# Shaping a minibinder for an actinomycete polyketide cyclase family protein

A tryptophan on a target helix marks one end of this binding site, where side chains from two binder helices gather around it. The target is an Actinomycetes protein of the polyketide cyclase / dehydrase and lipid transport family.

Target sequence: MLADRWGVTDDEVALRYPCDDFVPAPSLEAWRGVTVHAPAAVVWGWVAQIQVAPYSYDWIDNGGRRSPRRLLDLPPPEPGRHFTRTAGIPQGRLLAVEPQVHYTGRIMGAVVSYMLVPSATHTKLLMKVIMGGPGWLALAVSVGDLVMARRQLLNLKRLAENTPSR

Starting minibinder, 90 residues: HDTPEEIQKKFEEIMALYLRLIGLGYLYVKTNDSKLVKKIYKTADKLEKKIKAYPEKNFIIDTMMLFIKPVRKYVKKMEALNAKTGKHHN

Here is the predicted structure of the unmutated complex.
Amino acid sequence: MLADRWGVTDDEVALRYPCDDFVPAPSLEAWRGVTVHAPAAVVWGWVAQIQVAPYSYDWIDNGGRRSPRRLLDLPPPEPGRHFTRTAGIPQGRLLAVEPQVHYTGRIMGAVVSYMLVPSATHTKLLMKVIMGGPGWLALAVSVGDLVMARRQLLNLKRLAENTPSR
Amino acid sequence: HDTPEEIQKKFEEIMALYLRLIGLGYLYVKTNDSKLVKKIYKTADKLEKKIKAYPEKNFIIDTMMLFIKPVRKYVKKMEALNAKTGKHHN
Repeated sequence: MLADRWGVTDDEVALRYPCDDFVPAPSLEAWRGVTVHAPAAVVWGWVAQIQVAPYSYDWIDNGGRRSPRRLLDLPPPEPGRHFTRTAGIPQGRLLAVEPQVHYTGRIMGAVVSYMLVPSATHTKLLMKVIMGGPGWLALAVSVGDLVMARRQLLNLKRLAENTPSR
Repeated sequence: HDTPEEIQKKFEEIMALYLRLIGLGYLYVKTNDSKLVKKIYKTADKLEKKIKAYPEKNFIIDTMMLFIKPVRKYVKKMEALNAKTGKHHN
């Protein structure tokens, strides 16, 4: 599989993602996913914390600061708030948010959706990245995104699965 | 004789350089800012050296190596075009 898909099925690639509305002729489309054995409300709690930290390789993109390992009492994410923080510095903007459903924003020319698909026993946490620009750059970005997004989704998965539901 | 921890650290150092190179490439594509050219070549050279020294076969590392050349090629092309038109971006 090329760098454009990780942890997703063909059916999950075929879904409509909120980010699709924001880049009409993308040169980059990439899909990531993890199965999280936790309810959507718990998974959402951790996805909403992307507001304050990147949750990937902290020394690479967070200045060595540790992404928080406990749930914080944050304001609800909403359009116009920053998409994330890296090393304490606000990055990007939220474009559309539906609690427990999706978290969609723009950052550095890309539009990104995190989307939750709940079932009886787990939640599928999906991520799509869409971007315009030259094709060679889109492929290069897709490789970097694969490494950082895989780490991010695995970190969010672990945190959610270790969170008591009550 | 690297430990798994040392190999992981080397991978992460390569990833950090790769992200820097791609970020500079994106910015250069967007701005055509000539001040980025030296930074791009310096980052590309350092990245290439680190990848060549990586102690194991790794598909992701090998794939990252493949994108160093397109970045250099694009920068070389745009520098040549800027010289022909007398165009400067600082």

All structures and binding effects described here come from computation, and none has been measured.

Binder helices 1 and 3 cover a largely hydrophobic stretch of the target, from that tryptophan, Trp136, to Met148. Helix 1 also reaches target Tyr57, Trp59 and Ile60. Each round edits the reference, meaning the best binder so far, and is judged against it.

## Round 1

Q: Binder Glu56, in a loop, has no steady target contact, while Val71 in helix 3 rests against target Trp136. What do p.Glu56Ile and p.Val71Ala do together?

A: They bring a large predicted loss and are dropped. Neither new residue holds a target contact, and binder Pro70 also loses Trp136. Thinner packing around the tryptophan is a plausible cause, though the loop edit may contribute.

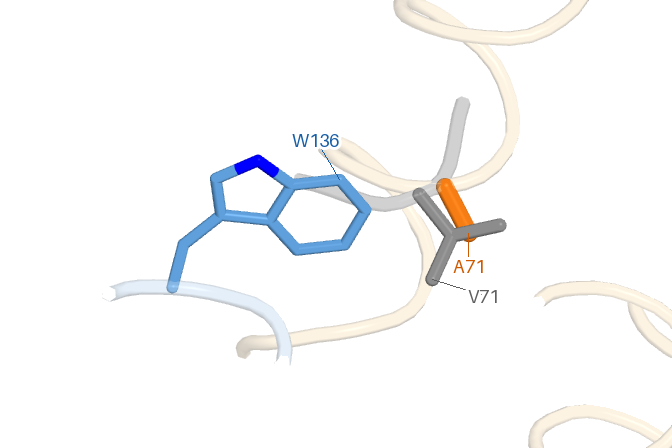
The edit p.Val71Ala beside target Trp136, with the old side chain gray, the new one orange and the target blue. Dashes in these pictures mark polar contacts in a single prediction; the text counts only contacts that most of the models share.

## Round 2

Q: Binder Phe59 in helix 3 makes no lasting contact with the target. How does p.Phe59Trp fare?

A: Predicted binding is about the same, so the reference stands. The larger ring reaches target Leu146, but that added contact apparently offers little.

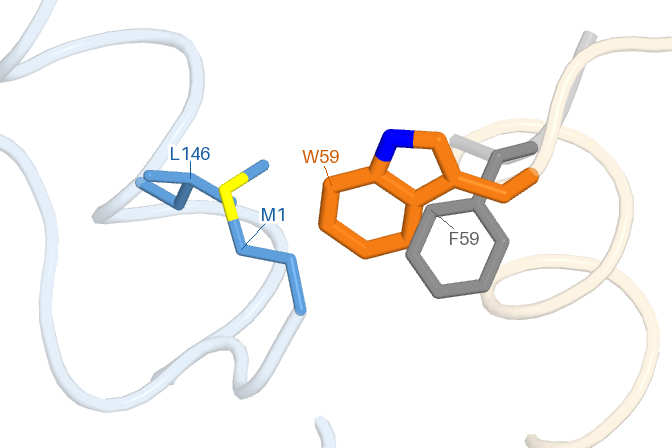
The edit p.Phe59Trp with target Met1 and Leu146.

## Round 3

Q: In helix 1, binder Glu12 touches target Tyr57 and hydrogen-bonds to Trp59, while binder Ile22 meets target Ala140 and Val141. What follows from p.Glu12Arg with p.Ile22Leu?

A: The pair is strongly disfavored by the calculation and is discarded. Leu22 keeps the same partners, while Arg12 lies against target Trp59 and Ile60 without the hydrogen bond. Binder Ala16 loses target Trp59, and binder Tyr18 loses Val143. Either edit could be responsible.

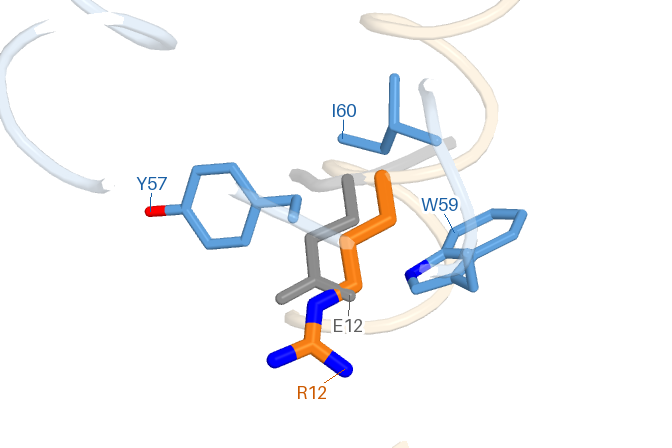
The edit p.Glu12Arg with target Tyr57, Trp59 and Ile60.

## Round 4

Q: What does p.Ile22Leu do alone, at the position facing target Ala140 and Val141?

A: It is predicted to impair binding, and Ile22 stays. Leucine reaches both partners, but binder Met15 loses target Gly144 and Met148, and binder Ala16 loses Trp59. The different branching may shift how helix 1 sits. The loss is smaller than in round 3, suggesting that arginine added harm there.

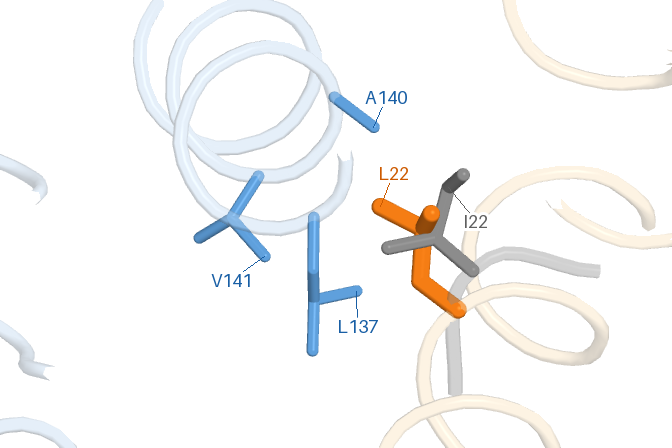
The edit p.Ile22Leu with target Leu137, Ala140 and Val141.

## Round 5

Q: Binder Met15 in helix 1 lies among target Ile60, Gly144, Val147 and Met148. What comes of p.Met15Leu?

A: The edit yields a predicted gain and enters the reference. Leu15 keeps target Ile60, Val147 and Met148, gives up Gly144 and adds Tyr57. A branched, less flexible side chain may fit this hydrophobic patch while sacrificing less freedom of movement.

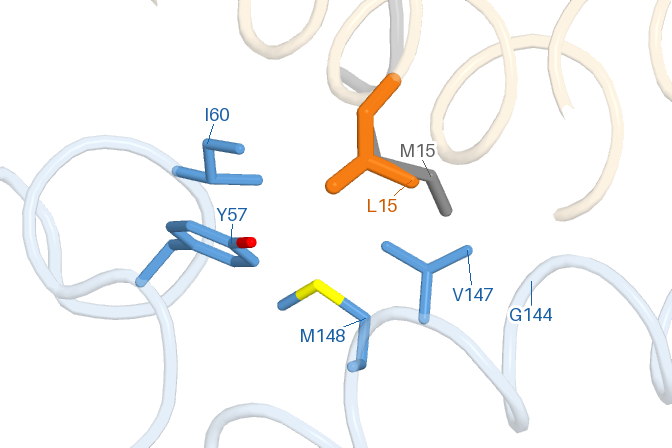
The edit p.Met15Leu among target Tyr57, Ile60, Gly144, Val147 and Met148.

## Round 6

Q: Binder Tyr18 in helix 1 hydrogen-bonds to the backbone of target Ala140 and covers Ala140, Val143 and Gly144. How does the design respond to p.Tyr18Val?

A: It is far less likely to bind, by the model, so tyrosine remains. Val18 has no stable target contact. It is probably too short to reach the surface formed by the small alanine and glycine, and it has no hydroxyl to offer the backbone.

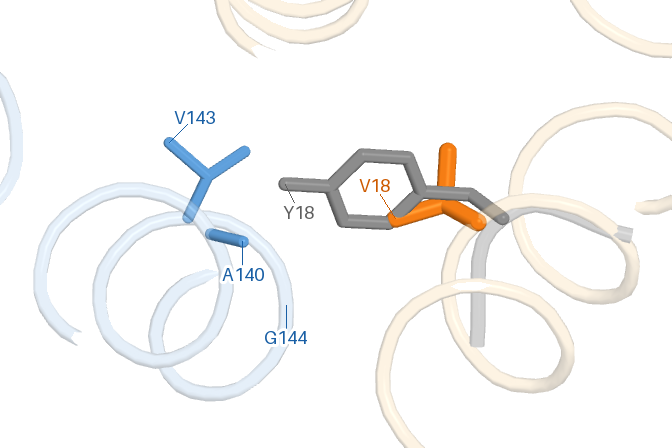
The edit p.Tyr18Val opposite target Ala140, Val143 and Gly144.

## Round 7

Q: Binder Leu15 contacts target Tyr57, Ile60, Val147 and Met148, and binder Phe67 in helix 3 contacts target Leu2, Leu139, Ala140 and Val143. What happens with p.Leu15Ile and p.Phe67Leu?

A: The calculation finds little difference, and neither edit is kept. Ile15 retains target Ile60 and Val147, Leu67 retains Leu139 and Val143, and binder Met64 picks up Val143. Both replacements are hydrophobic, which may preserve enough packing.

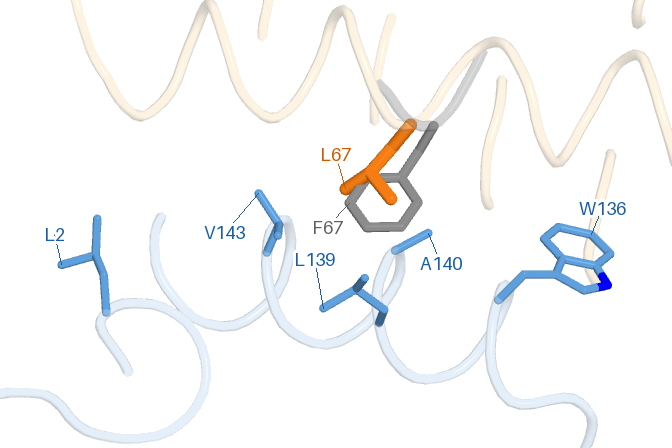
The edit p.Phe67Leu with target Leu2, Trp136, Leu139, Ala140 and Val143.

## Round 8

Q: On helix 1, binder Glu13 only grazes target Trp59, while binder Val29 meets target Pro134, Trp136 and Leu137. What is the effect of p.Glu13Arg plus p.Val29Ile?

A: The variant roughly matches the reference in silico and does not replace it. Arg13 still grazes Trp59, Ile29 keeps only Trp136, and binder Tyr18 and Phe67 lose target Val143. The contacts do not explain why these losses are tolerated.

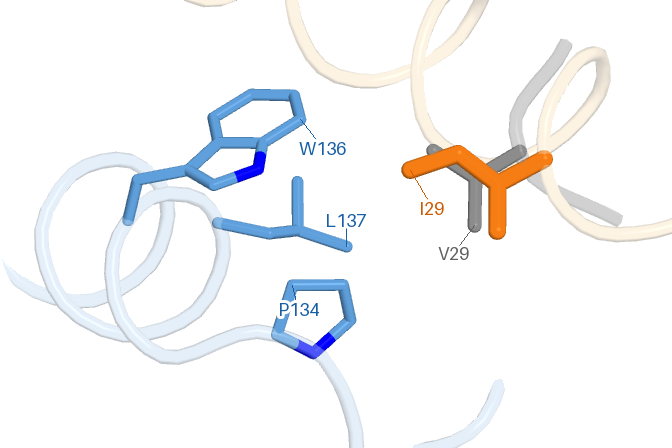
The edit p.Val29Ile beside target Pro134, Trp136 and Leu137.

## Round 9

Q: Binder Glu13 sits at the fringe of target Trp59. What does p.Glu13Leu change?

A: Predicted binding hardly moves, and Glu13 is retained. Leucine likewise only brushes the ring, and binder Phe67 loses target Val143. With acidic, basic and hydrophobic residues faring alike, position 13 seems peripheral.

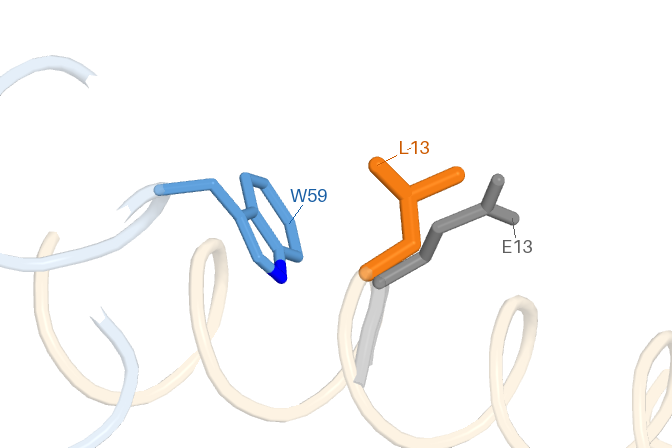
The edit p.Glu13Leu near target Trp59.

## Round 10

Q: Binder Phe11 in helix 1 leans on target Val147. How does p.Phe11Met compare?

A: It underperforms in silico by a wide margin and is set aside. Met11 finds no steady partner. Binder Thr63 and Phe67 lose target Val143, although binder Met64 gains it. The rigid ring may brace this end of the interface in a way a flexible chain cannot.

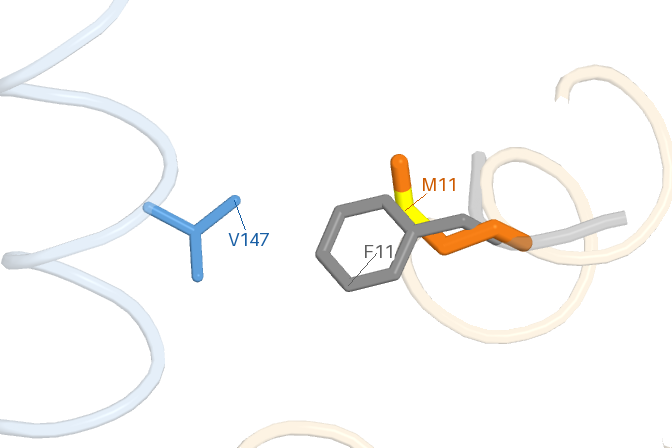
The edit p.Phe11Met beside target Val147.

## Round 11

Q: Binder Glu12 contacts target Tyr57 and hydrogen-bonds to Trp59, while the binder's own Ile60, in helix 3, skims target Leu146 and Val147. What results from p.Glu12Lys with p.Ile60Phe?

A: A large predicted loss leaves the reference unchanged. Phe60 settles against Leu146 and Val147, and Lys12 keeps both aromatic partners but lacks the hydrogen bond. That missing bond echoes round 3, although the bulkier Phe60 could also be at fault.

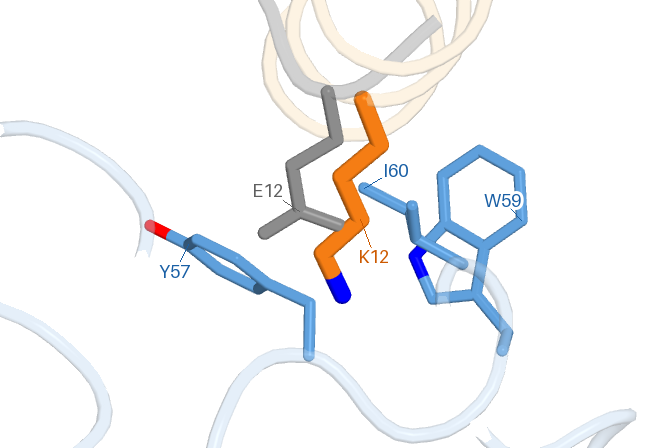
The edit p.Glu12Lys with target Tyr57, Trp59 and Ile60.

## Round 12

Q: Binder Pro70 in helix 3 sits against target Trp136. Where does p.Pro70Ile lead?

A: The prediction is essentially level, so the edit is not adopted. Ile70 still meets Trp136. Binder Phe59, Ile60 and Thr63 gain target Leu146, Val147 and Leu139, respectively, while binder Phe67 loses Leu139 and Val143. Removing proline may let the helix resettle, with offsetting effects.

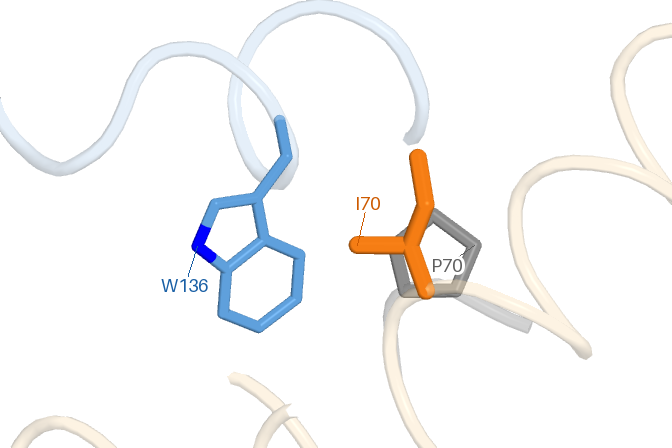
The edit p.Pro70Ile beside target Trp136.

## Round 13

Q: Binder Ile60 lies just within reach of target Leu146 and Val147, and binder Pro70 touches target Trp136. What do p.Ile60Lys and p.Pro70Asn produce?

A: Together they are predicted to improve binding, and both join the reference. Lys60 lies along target Val143 and Val147, and Asn70 keeps Trp136. Binder Phe59 gains target Ala3 and Leu146, binder Thr63 gains Leu139, and binder Phe67 loses Leu139 and Val143. Lysine's long carbon chain may supply packing while its charge stays in water, and asparagine restores a backbone NH to the helix. Neither edit is tested alone, so the credit belongs to the pair.

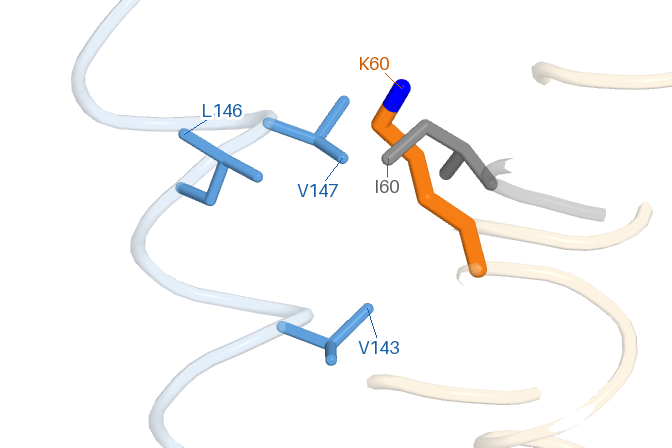
The edit p.Ile60Lys with target Val143, Leu146 and Val147.

## Round 14

Q: Binder Phe11 still rests on target Val147. How is p.Phe11Lys received?

A: The calculation disfavors it, and phenylalanine stays. Lys11 holds no target contact, and binder Glu12, Ala16 and Phe59 lose target Tyr57, Ile60 and Leu146, respectively. As with methionine, a flexible chain seems unable to stand in for the ring.

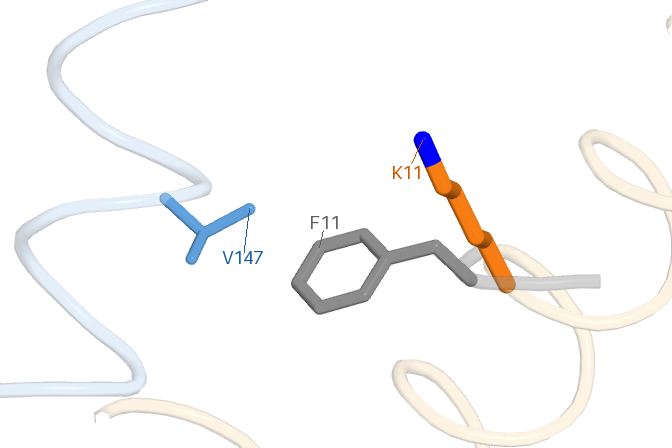
The edit p.Phe11Lys beside target Val147.

## Round 15

Q: Binder Glu12 engages target Tyr57 and Trp59, and farther along helix 1, binder Tyr26 spans target Met108, Gly109, Met131 and Leu137. What follows from p.Glu12Lys with p.Tyr26Val?

A: This design is less likely to bind, by the model, and is not carried forward. Lys12 touches only Trp59, without a hydrogen bond, and Val26 reaches only Leu137. Binder Val29 gains Leu137, but binder Phe11, Leu15 and Ala16 lose target Val147, Met148 and Trp59, respectively. The lost bond and the shorter reach are both plausible causes.

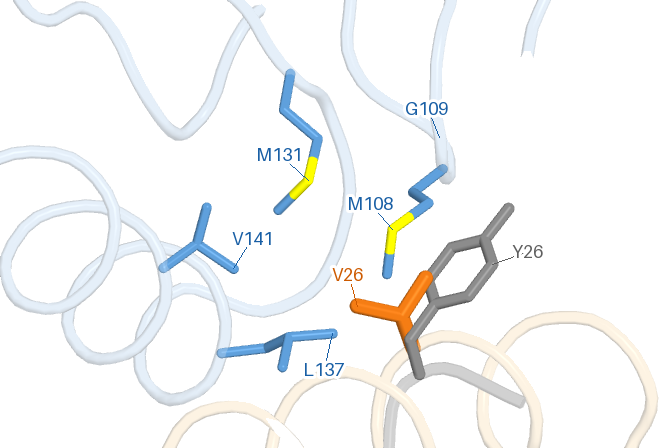
The edit p.Tyr26Val with target Met108, Gly109, Met131, Leu137 and Val141.

## Round 16

Q: Binder Tyr74 in helix 3 lies against target Trp136. What does p.Tyr74Lys do?

A: It is predicted to impair binding severely, so Tyr74 is kept. Lys74 still touches the tryptophan, while binder Val29 loses target Pro134. A narrow, charged chain probably replaces the broad contact between aromatic rings poorly.

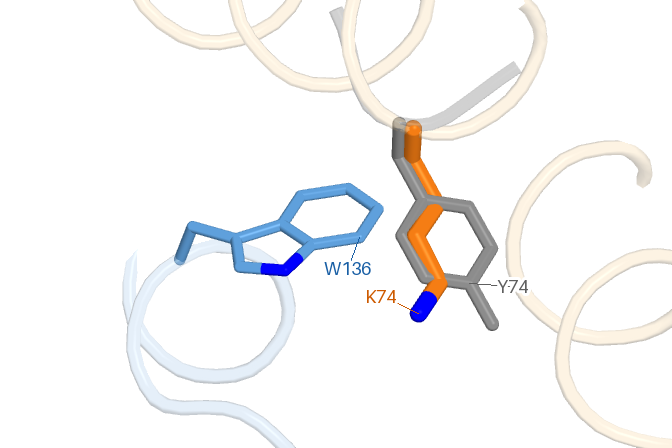
The edit p.Tyr74Lys beside target Trp136.

## The resulting design

The best design is the reference from round 13, carrying p.Met15Leu, p.Ile60Lys and p.Pro70Asn. It far outperforms the start in silico, and its interface is predicted with confidence.

Final sequence: HDTPEEIQKKFEEILALYLRLIGLGYLYVKTNDSKLVKKIYKTADKLEKKIKAYPEKNFKIDTMMLFIKNVRKYVKKMEALNAKTGKHHN

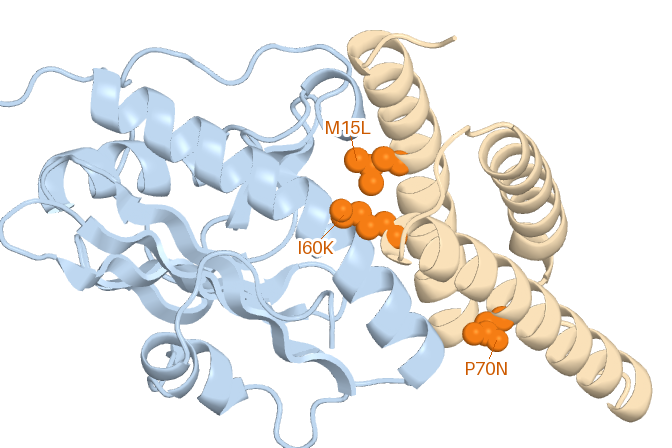
The final complex, with the target pale blue, the binder pale orange and side chains that differ from the start as orange spheres.

## What this target wants

The predictions favor aromatic binder residues along the target's hydrophobic stretch: Phe11 on Val147, Tyr18 across Ala140 and Gly144 with its backbone hydrogen bond, and Tyr74 on Trp136. Each is supported by a single edit that brings a large predicted loss. Aliphatic shape matters too, with leucine preferred over methionine at binder position 15 and isoleucine over leucine at 22.

Paired edits give less certain guidance. They favor binder Lys60 together with Asn70, and suggest keeping Glu12 for its hydrogen bond to target Trp59, Tyr26 for its reach toward target Met108 and Met131, and Val71 for packing on target Trp136. Binder positions 13, 29, 59 and 67 appear to tolerate the replacements tried.

By these predictions, a designer should avoid exchanging the anchoring rings for short or flexible chains, and be wary of a positive charge at binder position 12 or a smaller side chain at 71.